Biochemist: How does a small protein grip long helices where greasy side chains lie among charged ones? That is the problem posed by this Centlein-like protein from Clupeocephala.

The target, possibly a single domain: MSSKDDPRILEEQVKSLSDELMQCQADKEFVWSLWKRLQVANPDLTQAVSLVVEREKHKAELKDRKVLEILQSKDYKIQELEQKVTGQQQEINSLVQRTTADGEIALMKEELTALREQLLHKNQELKIEMVSTTVRNNRESSVPSASLHMLRECRSELRARETEVNT

The starting two-helix minibinder: SRRRRLRRLLRELKRKKREDFDEAEELAERLEVLLERNDDDDEESEEIRRTAEEILEAIEEMKRRFEEFERRT

In silico complex, binder last:
Amino acid sequence: MSSKDDPRILEEQVKSLSDELMQCQADKEFVWSLWKRLQVANPDLTQAVSLVVEREKHKAELKDRKVLEILQSKDYKIQELEQKVTGQQQEINSLVQRTTADGEIALMKEELTALREQLLHKNQELKIEMVSTTVRNNRESSVPSASLHMLRECRSELRARETEVNT
Amino acid sequence: SRRRRLRRLLRELKRKKREDFDEAEELAERLEVLLERNDDDDEESEEIRRTAEEILEAIEEMKRRFEEFERRT
Repeated sequence: MSSKDDPRILEEQVKSLSDELMQCQADKEFVWSLWKRLQVANPDLTQAVSLVVEREKHKAELKDRKVLEILQSKDYKIQELEQKVTGQQQEINSLVQRTTADGEIALMKEELTALREQLLHKNQELKIEMVSTTVRNNRESSVPSASLHMLRECRSELRARETEVNT
Repeated sequence: SRRRRLRRLLRELKRKKREDFDEAEELAERLEVLLERNDDDDEESEEIRRTAEEILEAIEEMKRRFEEFERRT
């Protein structure tokens, strides 16, 4: 329980504020009673003064209206700029997302390069095996092995991944 | 509810003090114009200036109390 929630402290604060309200009213009444005495004693002078002040007040009110119109115009501009900033943030978010996707594409291209190197290496191994088998097969009269089917399958997979990267 | 009553009273007091301060500023403007235009040397004119200055002093005291209240709250 904080000290600000103590009922005794809250009631003391209420009393203090009520006393301040009464003092505020008394101060106002004192000032206005002095002004009222001046008005009764000198009506022509206070009337002339009041007319001058009202004219200047009217002039100030026209100025204030002009300022309020400018503030309203600036508020509309701020709202417009906030909408633009929001749109730019959305565009930035999209660019970030696209850059992340470009990074994924770069990794796919590296994988593709690795697969191409593997294919070339397997192709070279198969060429060596086929030469050896061909020499053997010329003695035995047989057809090349099923290794050509595996090579064809690797090329098909390579083309599929190339299509995935380019889309 | 005591805390809610305290907040309501504080808002009411701040509003009243602001309104009274603004009204006092308007009265001070009238008194300043009065002092500018009333420069005759007769006894009646001097009494008017003396009363106007007394009112201005009371207004300045109101403003000082308002500023103290604002600083405290």

Structural biologist: It has to cover nonpolar surface without stranding charges. Every structure and effect here is computed, with no experimental confirmation. Each round mutates the binder and is compared with the baseline, the best design so far.

Biochemist: Should L6A with R65L be considered a gain-of-binding variant?

Structural biologist: No, it is predicted to lose binding heavily, with no reliable complex. Binder Leu6 lay against target Gln13 and Val14, and Arg65 formed a salt bridge with target Asp27. Alanine shortens the reach and leucine removes the charge; either could matter.

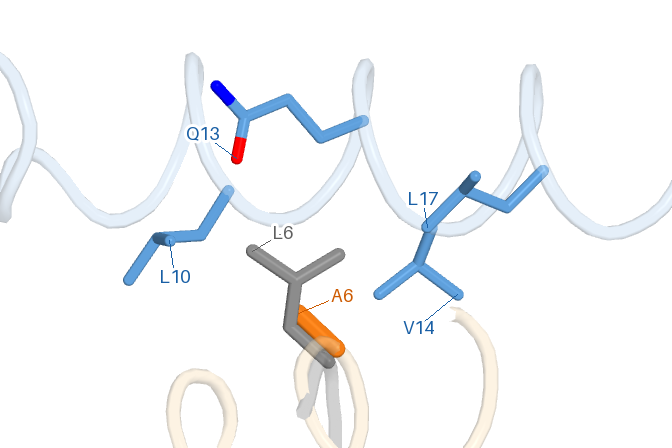
L6A near target Leu10, Gln13, Val14 and Leu17, with the old side chain gray, the new orange and target residues blue. Each close-up shows one of several predicted models, with close polar atoms joined by dashes; the text counts only contacts that most of the models share.

Biochemist: Give a verdict on V33E with A58V: tighter, looser or the same?

Structural biologist: Predicted much looser, again without a trustworthy pose. Binder Val33 met target Val49, Val52 and Val53, probably poor company for a carboxylate. Valine at 58 might also crowd target Phe30.

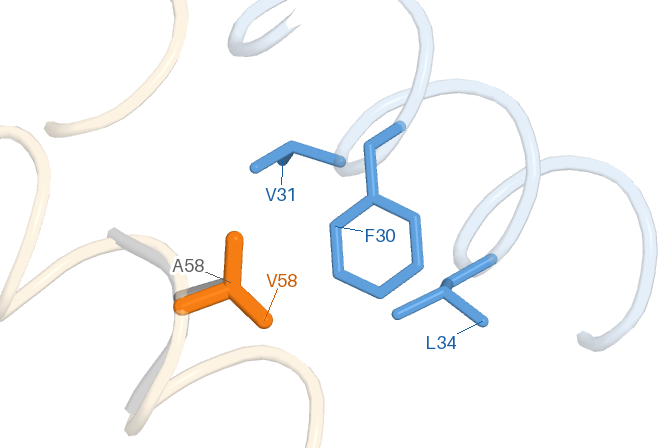
A58V, overlaid on the starting pose, near target Phe30, Val31 and Leu34.

Biochemist: After D20N and R37L, how well does it bind?

Structural biologist: Far better, the prediction says, and this becomes the baseline. Binder residue 20 gives up a salt bridge with target Lys28 to rest against Cys24 and Gln25. Residue 37 shifts from target Val52 to Ala48 and Val49, a nonpolar patch that plausibly prefers leucine to arginine. The credit can't be divided.

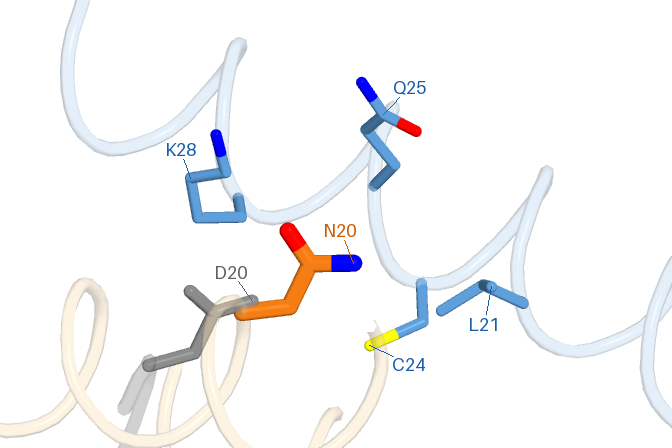
D20N beside target Leu21, Cys24, Gln25 and Lys28.

Biochemist: With L34V and R65H, does it bind more or less avidly?

Structural biologist: Less avidly, by prediction, so both are dropped. The shorter binder Val34 keeps target Trp35 and Val49 but misses Leu45. Binder Arg65 had been pairing with target Glu20 and touching Gln23; histidine finds no lasting partner. Both positions seem to need reach.

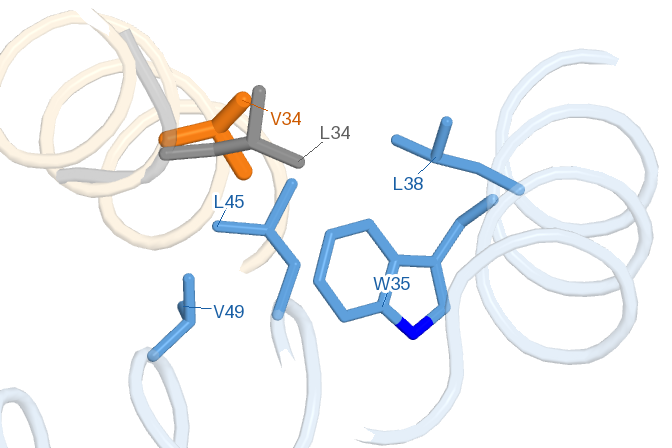
L34V among target Trp35, Leu38, Leu45 and Val49.

Biochemist: Is L27A with L37K a gain?

Structural biologist: No, a large predicted loss, with no dependable placement. Binder Leu27 nestled among target Val31, Trp32 and Trp35, which alanine presumably can't fill. Lysine at 37 also returns a charge to the nonpolar patch.

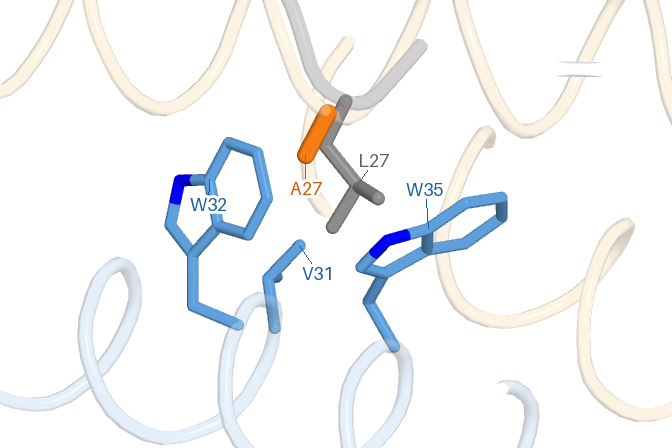
L27A beside target Val31, Trp32 and Trp35.

Biochemist: Your verdict on K17M with I55A?

Structural biologist: Predicted tighter, so both join the baseline. Binder Lys17 only grazed target Leu21, whereas methionine lies across Glu20, Leu21 and Cys24. Binder Asn20 gains a hydrogen bond to the target's Cys24 backbone. Ala55 keeps target Leu34 but loses Val31, so the flexible, uncharged methionine is the likelier contributor, though it isn't isolated.

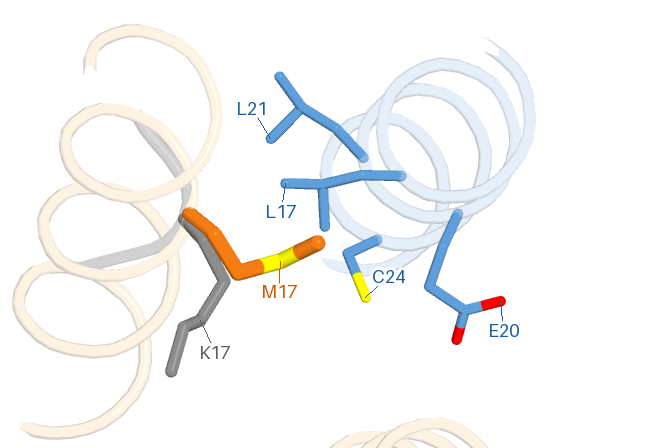
K17M near target Leu17, Glu20, Leu21 and Cys24.

Biochemist: How does it bind after R3P and L10M?

Structural biologist: Probably about as well, so the baseline stays. Binder Pro3 loses arginine's hydrogen bond to the target's Asp5 backbone, while Met10 adds target Leu17 to Gln13 and Val14. The effects may be small or may cancel.

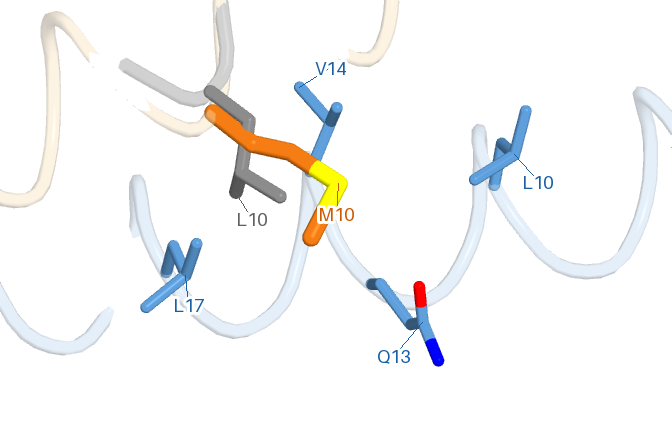
L10M, paired with R3P, near target Leu10, Gln13, Val14 and Leu17.

Biochemist: More or less avid with L10M and T51I?

Structural biologist: Neither; predicted binding is unchanged, and neutral pairs aren't kept. Binder Met10 again reaches target Leu17, and Ile51 meets target Leu34 and Leu38 just as threonine did. An added contact needn't improve a design.

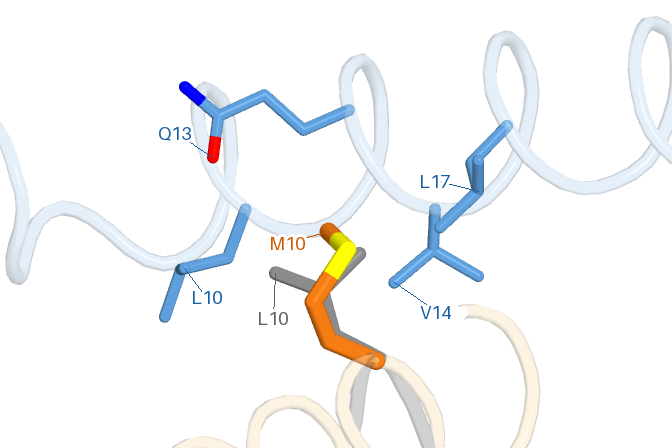
L10M, paired with T51I, near target Leu10, Gln13, Val14 and Leu17.

Biochemist: Does M17F with L27Y gain binding?

Structural biologist: No, it loses binding in the prediction. Both rings keep their predecessors' partners, but binder Asn20 loses its hydrogen bond to the target's Cys24 backbone. Rigid aromatics may disturb the fit around them.

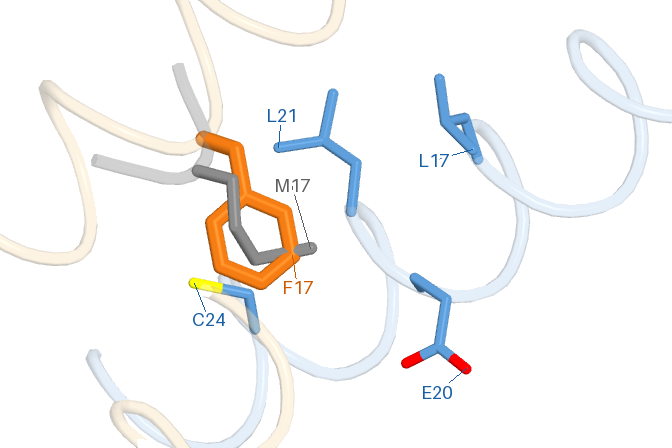
M17F near target Leu17, Glu20, Leu21 and Cys24.

Biochemist: Tighter or looser with R3K and M62V?

Structural biologist: Computed to be looser. Binder Lys3 loses the hydrogen bond to target Asp5, Val62 keeps target Asp27 but not Lys28, and Arg65's salt bridge disappears. Since proline at 3 was tolerated, I suspect the shortening at 62.

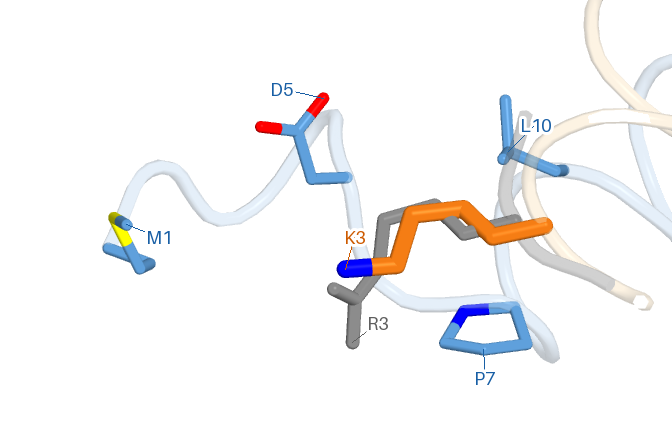
R3K near target Met1, Asp5, Pro7 and Leu10.

Biochemist: How well does it bind after L27W and M62Y?

Structural biologist: Probably far less well. Binder Trp27 retains leucine's partners, but Tyr62 leaves target Asp27 and Lys28 for Cys24, and Asn20 again loses its backbone hydrogen bond. Two bulky rings may not fit this central stretch.

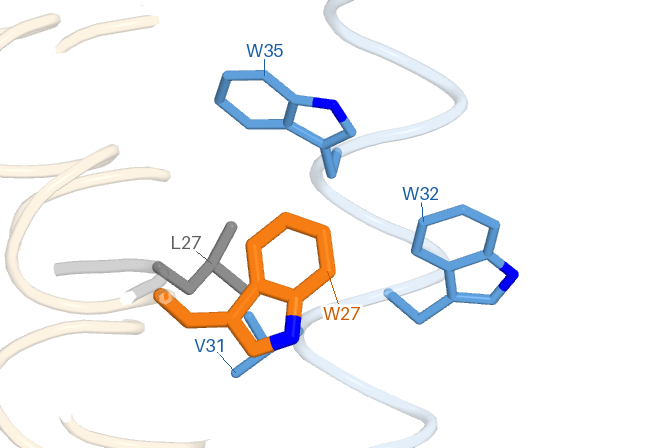
L27W beside target Val31, Trp32 and Trp35.

Biochemist: More or less avid with E54M and A55M?

Structural biologist: Apparently neither, in the model. Binder residue 54 lets go of target Leu34, while Met55 extends from that leucine to Val31 and Trp35. There seems to be room at 55, with no evident reward for filling it.

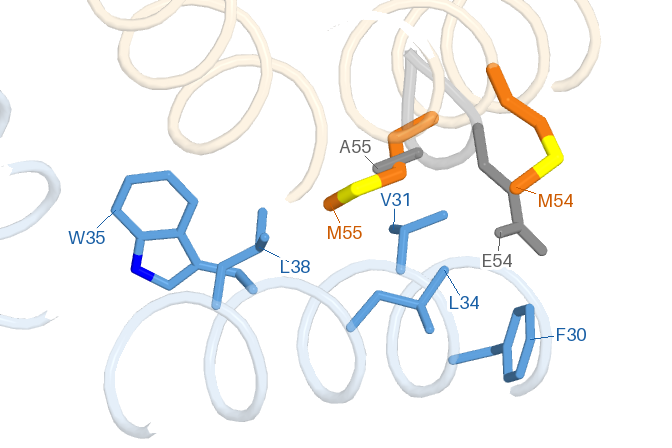
E54M and A55M near target Phe30, Val31, Leu34, Trp35 and Leu38.

Biochemist: Would you call R3H with F69M a gain?

Structural biologist: No, it is predicted neutral. Binder His3 preserves the hydrogen bond to target Asp5 and adds Pro7 and Leu10. Met69 keeps only target Leu17, where phenylalanine also covered Ser16 and Glu20. Binder Arg72 takes over Arg65's salt bridge with target Glu20, perhaps compensating.

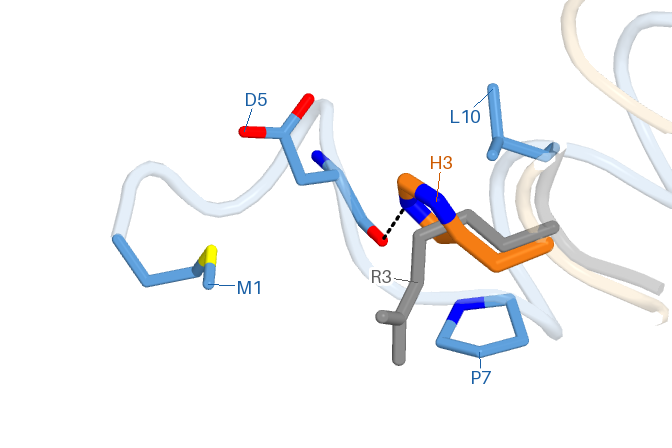
R3H near target Met1, Asp5, Pro7 and Leu10.

Biochemist: What's the verdict on L10Y with V33L?

Structural biologist: The same predicted binding. Binder Tyr10 adds target Leu17, as methionine did, and Leu33 stays on target Val49 and Val52. Position 33 apparently accepts a somewhat larger nonpolar side chain.

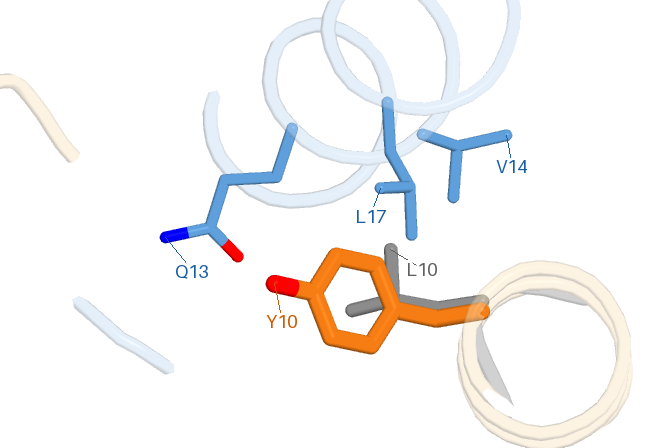
L10Y beside target Gln13, Val14 and Leu17.

Biochemist: And binding after E23S and F69L?

Structural biologist: Probably about as good as before. Binder Ser23 gives up a salt bridge with target Lys28, and its hydroxyl can hydrogen-bond to target Trp32. Leu69 touches only target Leu17. Neither that bridge nor the ring looks essential.

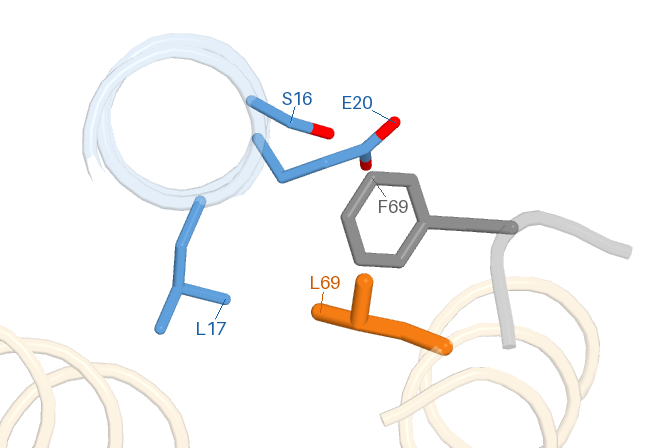
F69L beside target Ser16, Leu17 and Glu20.

Biochemist: Is it more or less avid with A55I and F69Q?

Structural biologist: Predicted binding looks unchanged. Binder Ile55 regains target Val31, and polar Gln69 still meets target Leu17 and Glu20. Restoring isoleucine at no evident cost supports Met17 as the source of the earlier improvement.

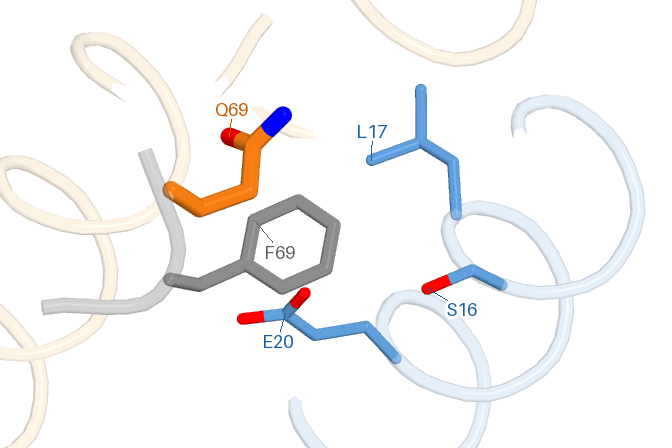
F69Q beside target Ser16, Leu17 and Glu20.

Biochemist: Is L6K with M62W a gain-of-binding variant?

Structural biologist: No, predicted binding falls sharply. Binder Leu6 covered target Pro7, Leu10 and Glu11; lysine only pairs with Glu11, which binder Arg2 then loses. Trp62 keeps target Asp27 but misses Lys28. Lost nonpolar cover, excess bulk or both could be responsible.

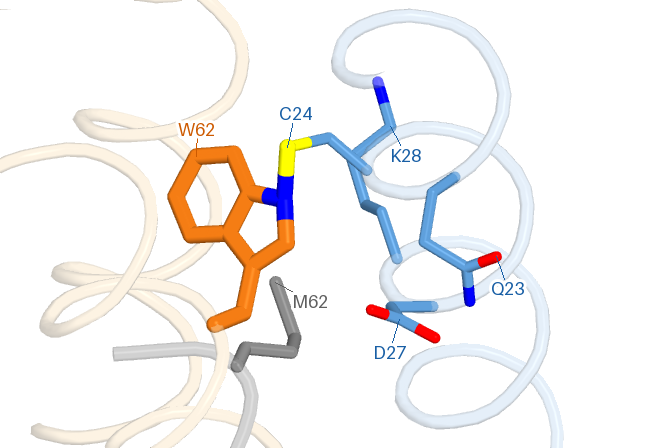
M62W near target Gln23, Cys24, Asp27 and Lys28.

Biochemist: Tighter or looser with A55I and F69Y?

Structural biologist: The same, as modelled. Binder Ile55 again reaches target Val31, and Tyr69 adds hydrogen bonds to target Ser16 and the Leu17 backbone. Those bonds may merely replace ones to water.

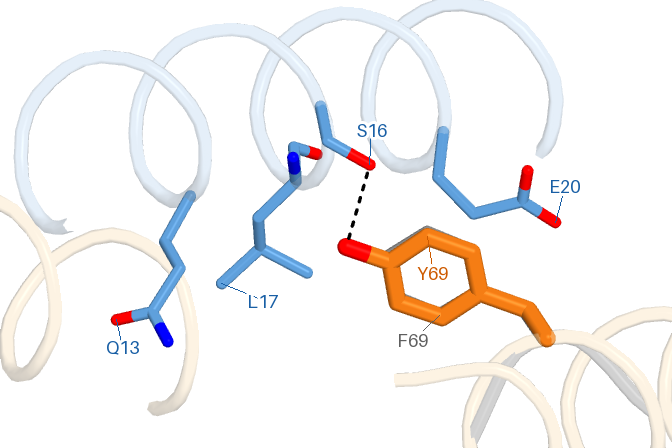
F69Y near target Gln13, Ser16, Leu17 and Glu20.

Biochemist: How well does it bind after F21W and T51I?

Structural biologist: Probably about as well. Binder Trp21 loses phenylalanine's contact with target Cys24, and Ile51 keeps target Leu34 and Leu38. Neither position seems decisive.

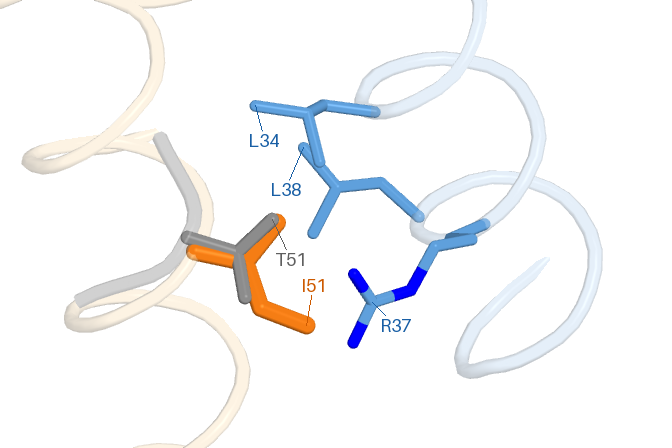
T51I beside target Leu34, Arg37 and Leu38.

Biochemist: Which design comes out best overall?

Structural biologist: The one carrying K17M, D20N, R37L and I55A. It is predicted to bind far better than the start, with a confidently modelled interface.

Its sequence: SRRRRLRRLLRELKRKMRENFDEAEELAERLEVLLELNDDDDEESEEIRRTAEEALEAIEEMKRRFEEFERRT

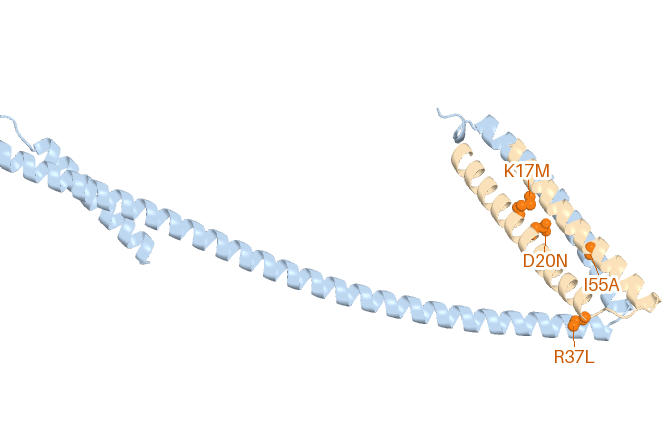
The final complex, with the target pale blue, the binder pale orange and side chains that differ from the start as orange spheres.

Biochemist: So what does this target want from a binder?

Structural biologist: The predictions favor a long stripe of medium-sized nonpolar side chains, though paired mutations make each assignment an inference. On the binder's first helix, that means Leu6 against target Pro7 and Leu10, Met17 over target Leu21 and Cys24, and Leu27 among target Val31, Trp32 and Trp35. Valine or leucine at 33, with Leu34 and Leu37, covers the target's patch around Val49. Neutral Asn20 supplies a hydrogen bond to the target's backbone. On the second helix, they favor Met62 beside target Asp27 and Lys28, and Arg65 near target Glu20.

Binder positions 10, 51, 55 and 69 look permissive. The changes to avoid are charges at 6, 33 or 37, shorter side chains at 6, 27, 34, 62 or 65, and aromatic rings at 17, 27 or 62.